Biochemist: The target is 5-formyltetrahydrofolate cyclo-ligase: MLKLEIRKQALKDRLAFSESEYESLNQGLLNQFVKWDFKDVKTIHLFLPIVEKKEPNTFLLIKWLAEKHPKIKIIVPKADFETALMTHHEYLGVDDLQKNLFNILEPQKGALHNGEVDLVLIPLLAFDKQGYRVGYGKGFYDRFLQNTNAQKIGLSLSPAIEKIDDVNEHDIRLNVCITPTETIKF

The starting minibinder is: QNYFKGDFDPEVWVKDLKEAIKNITKLLNEEGLSDSQRKSYEEIRIRLLKALKEFIKLLIEQLKNQ

Predicted complex (target, then binder):
């Protein structure tokens, strides 16, 4: 399947999850995420979910990290829709978040982070068995990921598809994808 | 030149920018807007319109090459 077809189908399938299914899938993601070895992890980058689009609920992961690994620095993106660039900011809690004009939560007072990042949790609509993903079509993460040595971790509520047929030289491959039932290394 | 590599679709950008412009226009029409809020929202709206123009240009170029 081509990226365009995959994007349309994945959005349809995601929005069809009942609230009960969505909650169960997010708990499964958390159960897989907590198995990660955080021994040498200092900084984690996580997307903030668009809950209306049934994105993986990264607030469950953030809550667990704050409780079990309070020394890990959590950073979150702030997108510039004029340039398609992201800046990365300290997460100061939900009270520092505000929805922007694209209905995406972003940090208000969190300090800009210019340092190293150990893990990046990457939003996606689908991923394949080769470690490539289909996102929302805005290119923010491909641009961000070109210049990082972080582990690139996809979060998916659904299993891998067989293959994305129109992967090109600019697509950034995931290192790992976490699903509700498994963690897949590429 | 490589700002939009990988998972990039100018049609998605045009759609989303149109929605964002609609939303800021609604905010500009609300009662109780302070002078500083109005100035900030108008500046944001101008930047979104400029971005929309650039992404429409990219979409037209994509369609010409099909």
């Amino acid at each position: 399947m081509l990226k365009l077809e995959i994007r349309k189908q994945a959005l349809k399938d995601r929005l069809a999850f009942s609230e009960s299914e969505y909650e169960s899938l997010n708990q499964g993601l958390l159960n897989q995420f907590v198995k990660w070895d955080f021994k040498d992890v200092k900084t984690i980058h996580l997307f903030l979910p668009i809950v209306e689009k049934k994105e993986p609920n990264t607030f469950l992961l953030i809550k667990w990290l704050a409780e079990k690994h309070p020394k890990i620095k959590i950073i979150v993106p702030k997108a510039d829709f004029e340039t398609a660039l992201m800046t990365h900011h300290e997460y100061l809690g939900v009270d520092d978040l505000q929805k922007n004009l694209f209905n995406i939560l972003e940090p208000q007072k969190g300090a800009l982070h210019n340092g190293e990042v150990d893990l990046v949790l990457i939003p996606l609509l689908a991923f394949d068995k080769q470690g490539y993903r289909v996102g929302y079509g805005k290119g923010f993460y491909d641009r961000f990921l070109q210049n990082t040595n972080a582990q690139k971790i996809g979060l998916s509520l659904s299993p891998a598809i067989e293959k994305i047929d129109d992967v090109n030289e600019h697509d950034i491959r995931l290192n790992v994808c976490i699903t509700p039932t498994e963690t897949i290394k590429f | 030149q490589n700002y939009f590599k990988g998972d990039f679709d100018p049609e998605v950008w045009v759609k989303d920018l149109k929605e964002a412009i609609k939303n800021i226009t609604k905010l500009l029409n609300e009662e109780g807007l302070s002078d500083s809020q109005r100035k900030s929202y108008e500046e944001i709206r101008i930047r979104l319109l400029k971005a929309l123009k650039e992404f429409i240009k990219l979409l037209i170029e994509q369609l010409k090459n099909q």

All structures and outcomes here are computed, with none measured at the bench.

The first candidate is G6P+D9K+A20M+A51Q. What do those binder residues touch?

Structural biologist: Loop residue Asp9 forms a salt bridge with target Arg7, and Gly6 only grazes the target. In the helices, Ala20 rests on target Leu101 and Phe102, and Ala51 on Glu82. The modelled interface deteriorates sharply, leaving no reliable pose. Lysine facing Arg7 could be repulsive, though any of the substitutions may contribute.

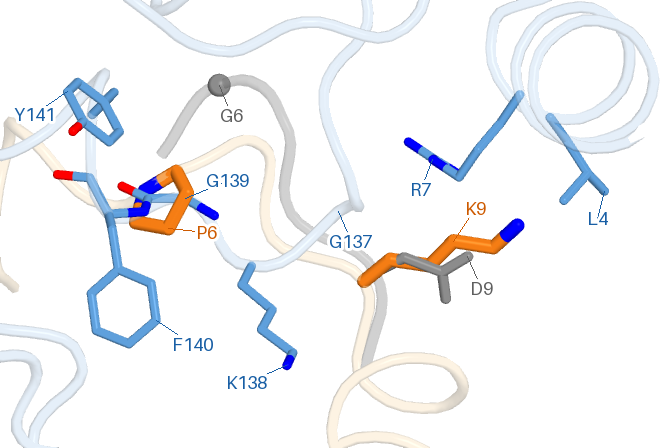
D9K and G6P overlaid on the earlier pose near target Arg7 and Gly137, with old side chains gray, new ones orange and target residues blue. Only one of the repeated predictions is pictured each time, with dashes for its possible hydrogen bonds; a bond that most other predictions lack is treated as absent in the text.

Biochemist: How does N2D+K5R+D7E+L48T fare?

Structural biologist: Binder Asp7 pairs with target Arg7 and hydrogen-bonds along the Gly135–Gly139 loop. Lys5 lies against target His170, Leu48 skims Leu101 and Phe102, and Asn2 has no lasting contact. The modelled interface deteriorates badly, with no trustworthy placement. Glutamate keeps the charge but may be too long for Asp7's niche. The starting design remains our template, the best so far.

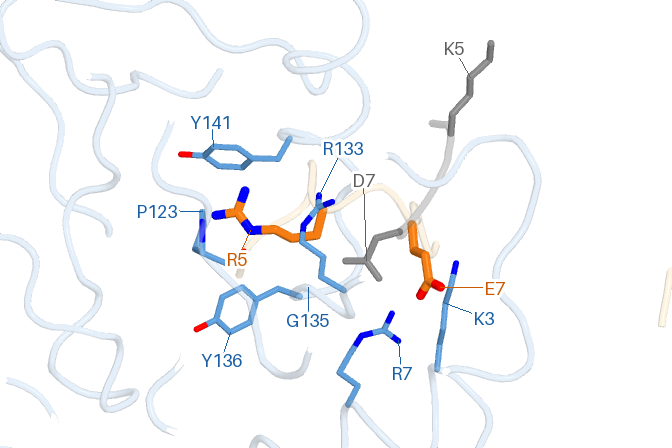
D7E and K5R overlaid on the earlier pose near target Arg7, Gly135 and Tyr136.

Biochemist: What about F8V+N23G+I24V+R47M?

Structural biologist: Binder Asn23 and Ile24 contact target Leu101, Arg47 forms a salt bridge with Glu82, and Phe8 brushes Gly137 and Lys138. There is a large deterioration in the modelled interface, and the pose becomes uncertain. Methionine cannot supply the salt bridge, and glycine may loosen the first helix.

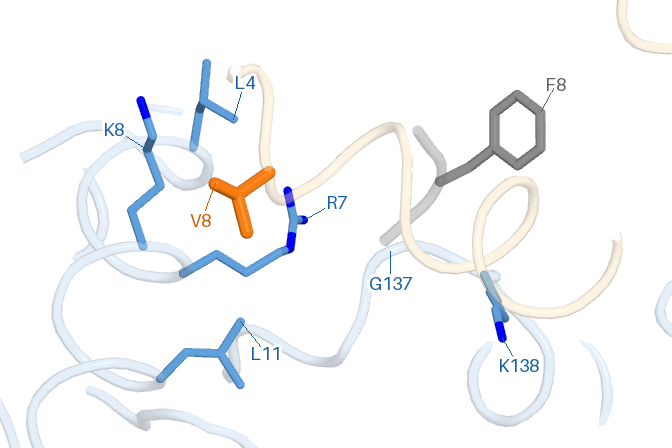
F8V overlaid on the earlier pose near target Gly137 and Lys138.

Biochemist: And Y3F+L17M+L27Y+I44V?

Structural biologist: Binder Tyr3 hydrogen-bonds through its backbone to target Arg143, Leu17 packs against Phe102, and Leu27 and Ile44 just reach Leu101. The modelled interface deteriorates. These are mostly conservative changes, and without a dependable pose the cause is unclear.

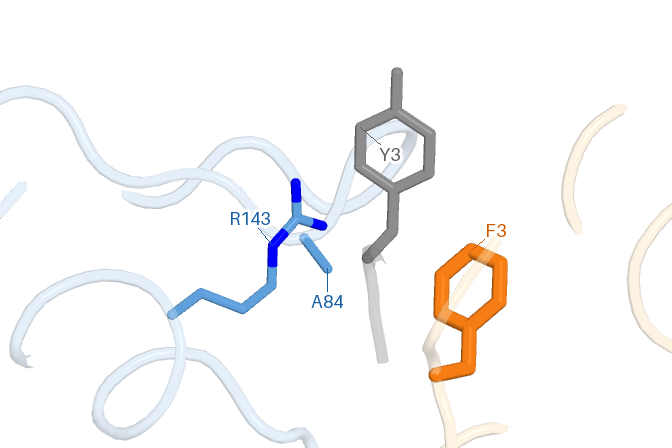
Y3F overlaid on the earlier pose near target Ala84 and Arg143.

Biochemist: What happens with R47Y+L48W, in the second helix?

Structural biologist: Binder Arg47 pairs with target Glu82, while Leu48 sits at the edge of Leu101 and Phe102. The modelled interface deteriorates steeply, and no convincing pose emerges. The charge pair is forfeited, and adjacent large rings may be hard to accommodate.

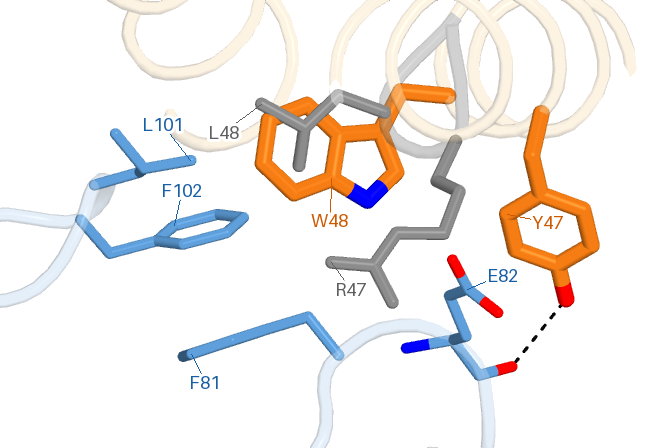
L48W and R47Y with target Phe81, Glu82, Leu101 and Phe102.

Biochemist: Next comes D7L+I24P.

Structural biologist: Binder Asp7 engages target Arg7 and the glycine-rich loop, and Ile24 leans on Leu101. Here the modelled interface deteriorates severely, with no settled pose. Leucine cannot reproduce the carboxylate's polar bonds, and proline probably disrupts the first helix.

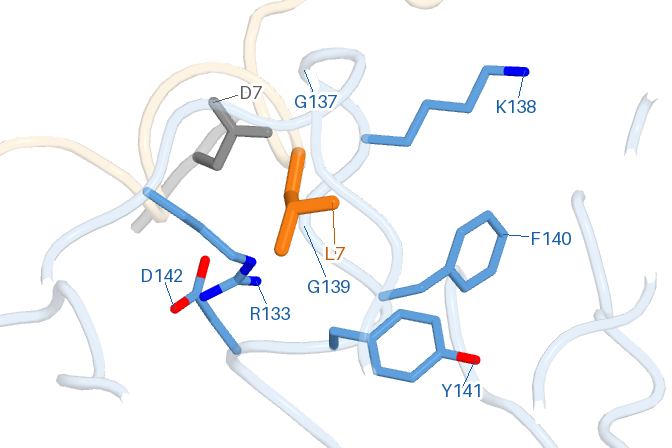
D7L overlaid on the earlier pose near target Gly137, Lys138 and Gly139.

Biochemist: Where does G6R+D7M+L17I+F55M lead?

Structural biologist: Binder Gly6 lies loosely near target Asp142 and His170, beside Asp7 and its polar network. Leu17 meets target Phe102, and Phe55 grazes Phe81. The modelled interface deteriorates, and the binder cannot be placed reliably. Losing the aspartate is a plausible cause, as is losing glycine's flexibility in the loop.

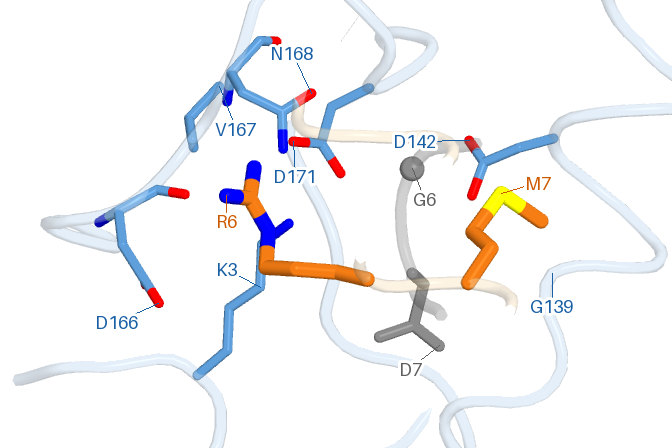
D7M and G6R overlaid on the earlier pose near target Lys3, Gly139 and Asp142.

Biochemist: What do you make of V12S+D16A, in the first helix?

Structural biologist: Binder Val12 and Asp16 both press on target Lys138, with Asp16 also forming a salt bridge to it and touching Phe102. The modelled interface improves greatly, making this the new template. Ser12 hydrogen-bonds to target Lys138 and the Tyr136 backbone, and nestles against Gly137. Ala16 keeps the Phe102 contact. Binder Glu19 and Asn23 gain hydrogen bonds to target Asn103, although Trp13 loses its bond to the Lys138 backbone. Smaller side chains may let the helix settle better, with serine satisfying exposed polar groups.

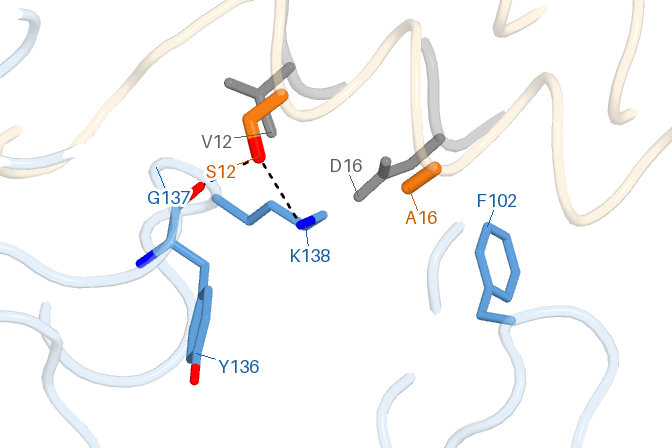
V12S and D16A with target Phe102, Tyr136, Gly137 and Lys138.

Biochemist: On that template, what does D7I+E19P do?

Structural biologist: Binder Asp7 still pairs with target Arg7, and Glu19 hydrogen-bonds to Asn103. The modelled interface deteriorates heavily, and the pose is no longer credible. Both polar side chains disappear, and a mid-helix proline probably adds strain.

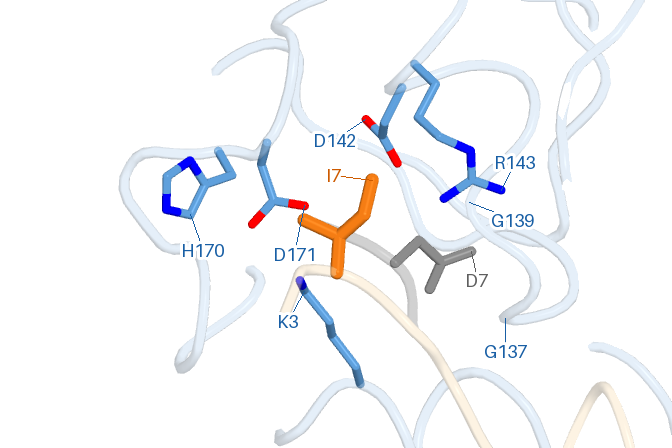
D7I overlaid on the earlier pose near target Gly137, Gly139 and Asp142.

Biochemist: Consider K15E+I24V+A51R+K53A.

Structural biologist: Binder Ile24 touches target Leu101, while Lys15, Ala51 and Lys53 have no persistent contacts in this template. The modelled interface improves, so all these substitutions carry forward. Arg51 lies against target Glu82 and hydrogen-bonds to the backbones of Phe81 and Glu82. Val24 retains the Leu101 contact, and Glu15 and Ala53 stay unengaged. Arginine's reach is the most visible explanation, but its contribution is not isolated.

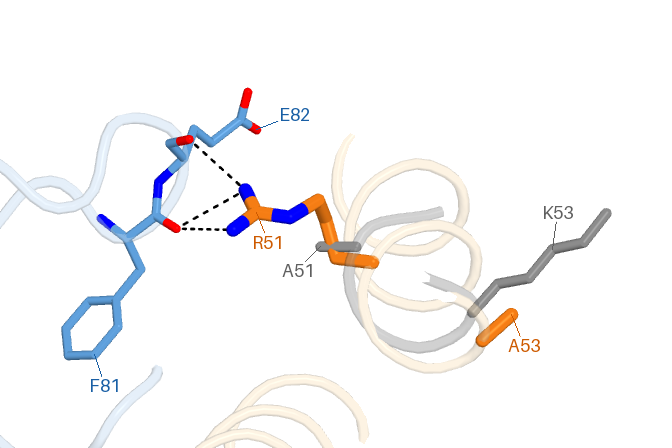
A51R and K53A with target Phe81 and Glu82.

Biochemist: Then there is L17F+L48Y.

Structural biologist: Binder Leu17 sits on target Phe102, and Leu48 makes only glancing contact with Leu101 and Phe102. With this pair the modelled interface improves, and the candidate becomes the template. Phe17 spans target Phe81 and Phe102, while Tyr48 packs against Glu82, Leu101 and Phe102. Binder Ala16 also reaches Phe81, though Arg51 gives up its bond there. The rings likely cover this largely hydrophobic patch more fully than the leucines.

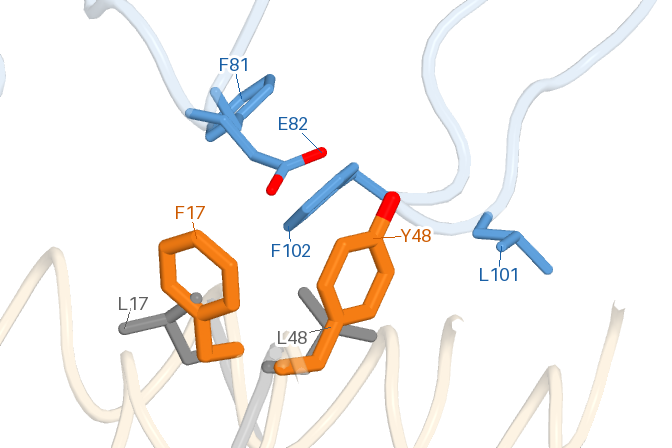
L48Y and L17F with target Phe81, Glu82, Leu101 and Phe102.

Biochemist: How about Y3L+F17R?

Structural biologist: Binder Tyr3 now rests on target Ala84 and hydrogen-bonds to the Glu82 backbone, and Phe17 contacts both phenylalanines. A large deterioration of the modelled interface follows. Leu3 scarcely reaches Ala84. Arg17 gains a salt bridge to Glu82 and a bond to the Phe81 backbone, but binder Ala16 loses Phe81 and Tyr48 loses Glu82. The new polar bonds apparently cannot repay the lost packing.

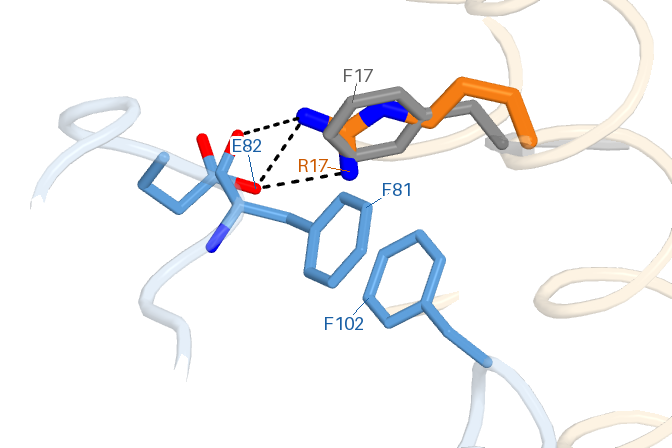
F17R with target Phe81, Glu82 and Phe102.

Biochemist: And Y3A+V24D?

Structural biologist: Binder Tyr3 meets target Glu82 and Ala84, and Val24 meets Leu101. The modelled interface deteriorates. Ala3 merely brushes target Arg143, while Asp24 stays against Leu101. Removing the ring and putting a charge beside a leucine could each be costly.

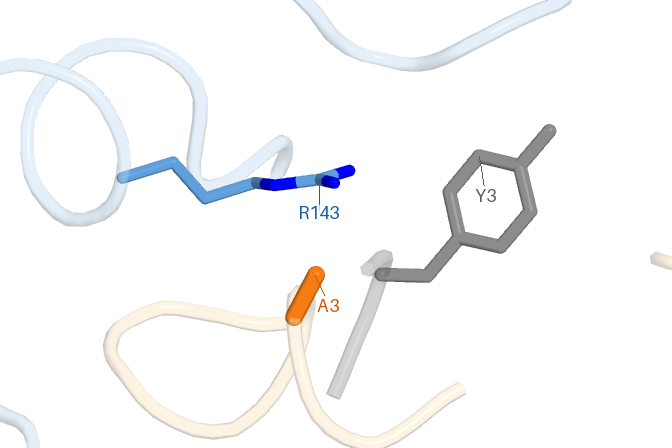
Y3A near target Arg143, with the earlier binder overlaid on the new pose.

Biochemist: What comes of D7Q+W13F+R47E+R51Q?

Structural biologist: Binder Trp13 is set among target Phe81, Ala84, Lys138 and Phe140. Asp7 pairs with target Arg7, Arg47 with Glu82, and Arg51 bonds to the Glu82 backbone. The modelled interface deteriorates drastically, without a reliable pose. Glu47 would face a like charge, Gln7 cannot form a salt bridge, and Phe13 offers less surface, so several causes are possible.

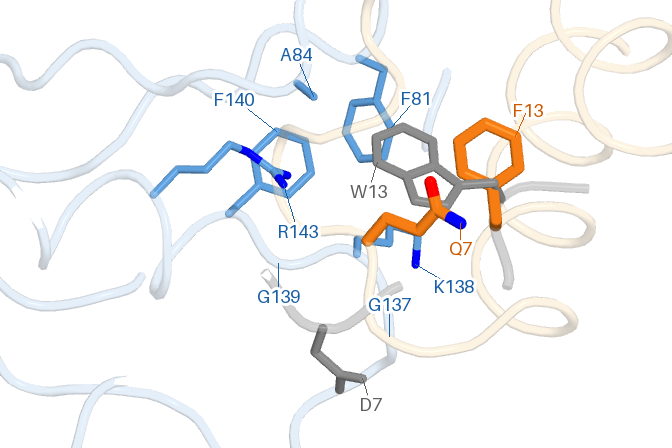
D7Q and W13F overlaid on the earlier pose near target Phe81, Lys138 and Phe140.

Biochemist: Take S12M+R47I.

Structural biologist: Binder Ser12 hydrogen-bonds to target Tyr136 and Lys138, and Arg47 pairs with Glu82. The modelled interface deteriorates markedly. Met12 instead packs against target Arg7, Leu11 and Tyr136, and Ile47 hardly reaches Glu82. Binder Asp7 also loses its backbone bonds to target Gly139 and Asp142, suggesting that methionine's bulk displaces the binder's loop.

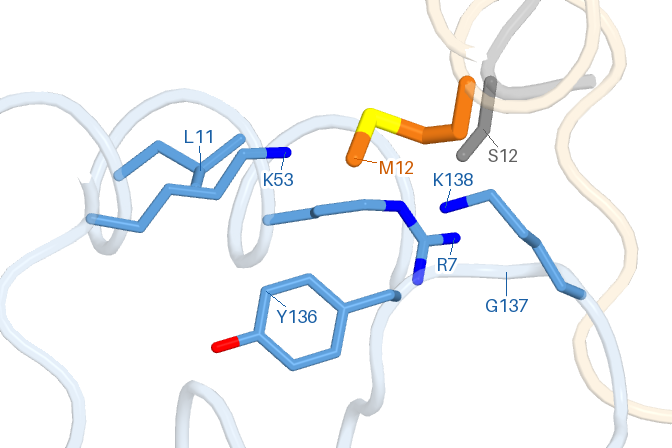
S12M with target Arg7, Leu11, Tyr136 and Lys138.

Biochemist: What about A16D+R51A, which restores two starting residues?

Structural biologist: Binder Ala16 touches target Phe81 and Phe102, and Arg51 bonds to the Glu82 backbone. The modelled interface is essentially unchanged, so the template stays. Asp16 keeps both ring contacts and regains the Lys138 salt bridge, while Ala51 has no lasting partner. The changes may offset each other, or neither may matter much here, which cautions against crediting Ala16 or Arg51 alone for the earlier gains.

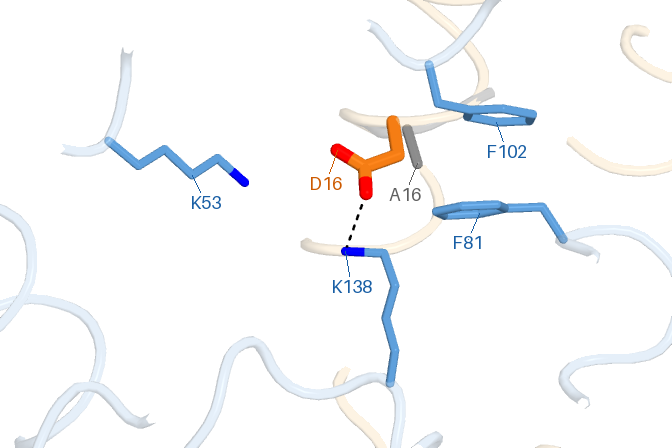
A16D with target Phe81, Phe102 and Lys138.

Biochemist: How does A16M+I44F turn out?

Structural biologist: Binder Ala16 lies against the target's Phe81 and Phe102, and Ile44 grazes Leu101. The modelled interface deteriorates a great deal. Met16 adds contact with target Lys138 and Phe44 packs on Leu101, but binder Ser12, Ala20 and Tyr48 lose packing against Gly137, Leu101 and Glu82, respectively. The extra bulk may prop the helices away from the surface.

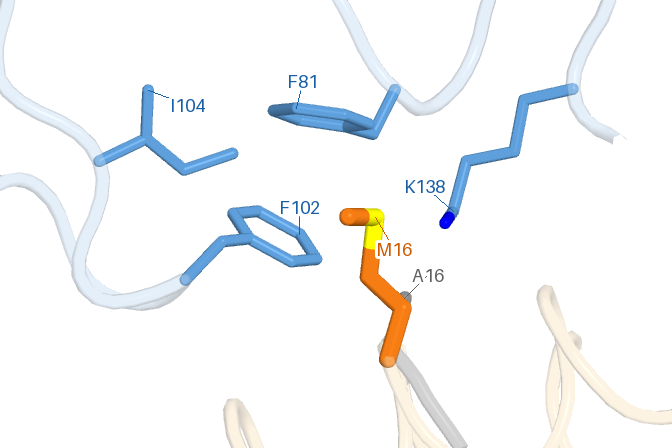
A16M with target Phe81, Phe102 and Lys138.

Biochemist: And F17R+I44V?

Structural biologist: Binder Phe17 bridges target Phe81 and Phe102, with Ile44 at the fringe of Leu101. The modelled interface deteriorates strongly. Arg17 touches both rings and forms a salt bridge with Glu82, yet binder Ala16 and Tyr48 shed the same contacts as with Y3L+F17R. Val44 remains marginal. That repetition suggests arginine suits this aromatic patch poorly.

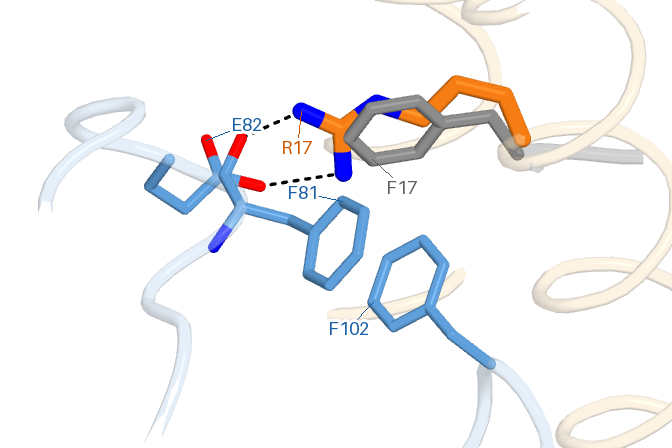
F17R beside target Phe81, Glu82 and Phe102.

Biochemist: Which design is best overall?

Structural biologist: The template carrying V12S+K15E+D16A+L17F+I24V+L48Y+A51R+K53A. Its modelled interface is confidently placed and much improved over the start. Its sequence is: QNYFKGDFDPESWVEAFKEAIKNVTKLLNEEGLSDSQRKSYEEIRIRYLKRLAEFIKLLIEQLKNQ

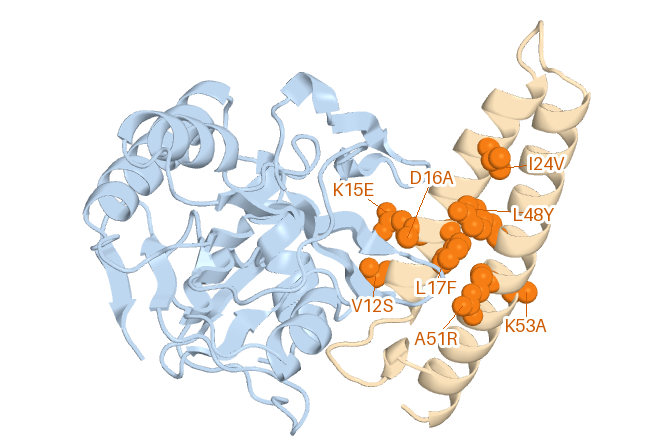
The whole final complex, with the target pale blue, the binder pale orange and side chains that differ from the start as orange spheres.

Biochemist: So what does this target want from a binder?

Structural biologist: The predictions favor polar partners for target Arg7 and the glycine-rich loop: binder Asp7 and Asp9, with a small hydrogen-bonding Ser12. They favor aromatic cover nearby, with binder Trp13 against target Phe81 and Phe140, Phe17 and Tyr48 over the Phe81, Leu101 and Phe102 patch, and Tyr3 on Ala84. Binder Arg47 supplies the countercharge for target Glu82, and Glu19 and Asn23 bond to Asn103. Position 16 accommodates alanine or aspartate, and Arg51 looks less essential.

Because the substitutions come in groups, individual assignments remain inferences. The predictions argue against replacing Asp7 or Arg47, adding long side chains at 12 or 16, placing charge at 17 or 24, and putting proline inside the first helix.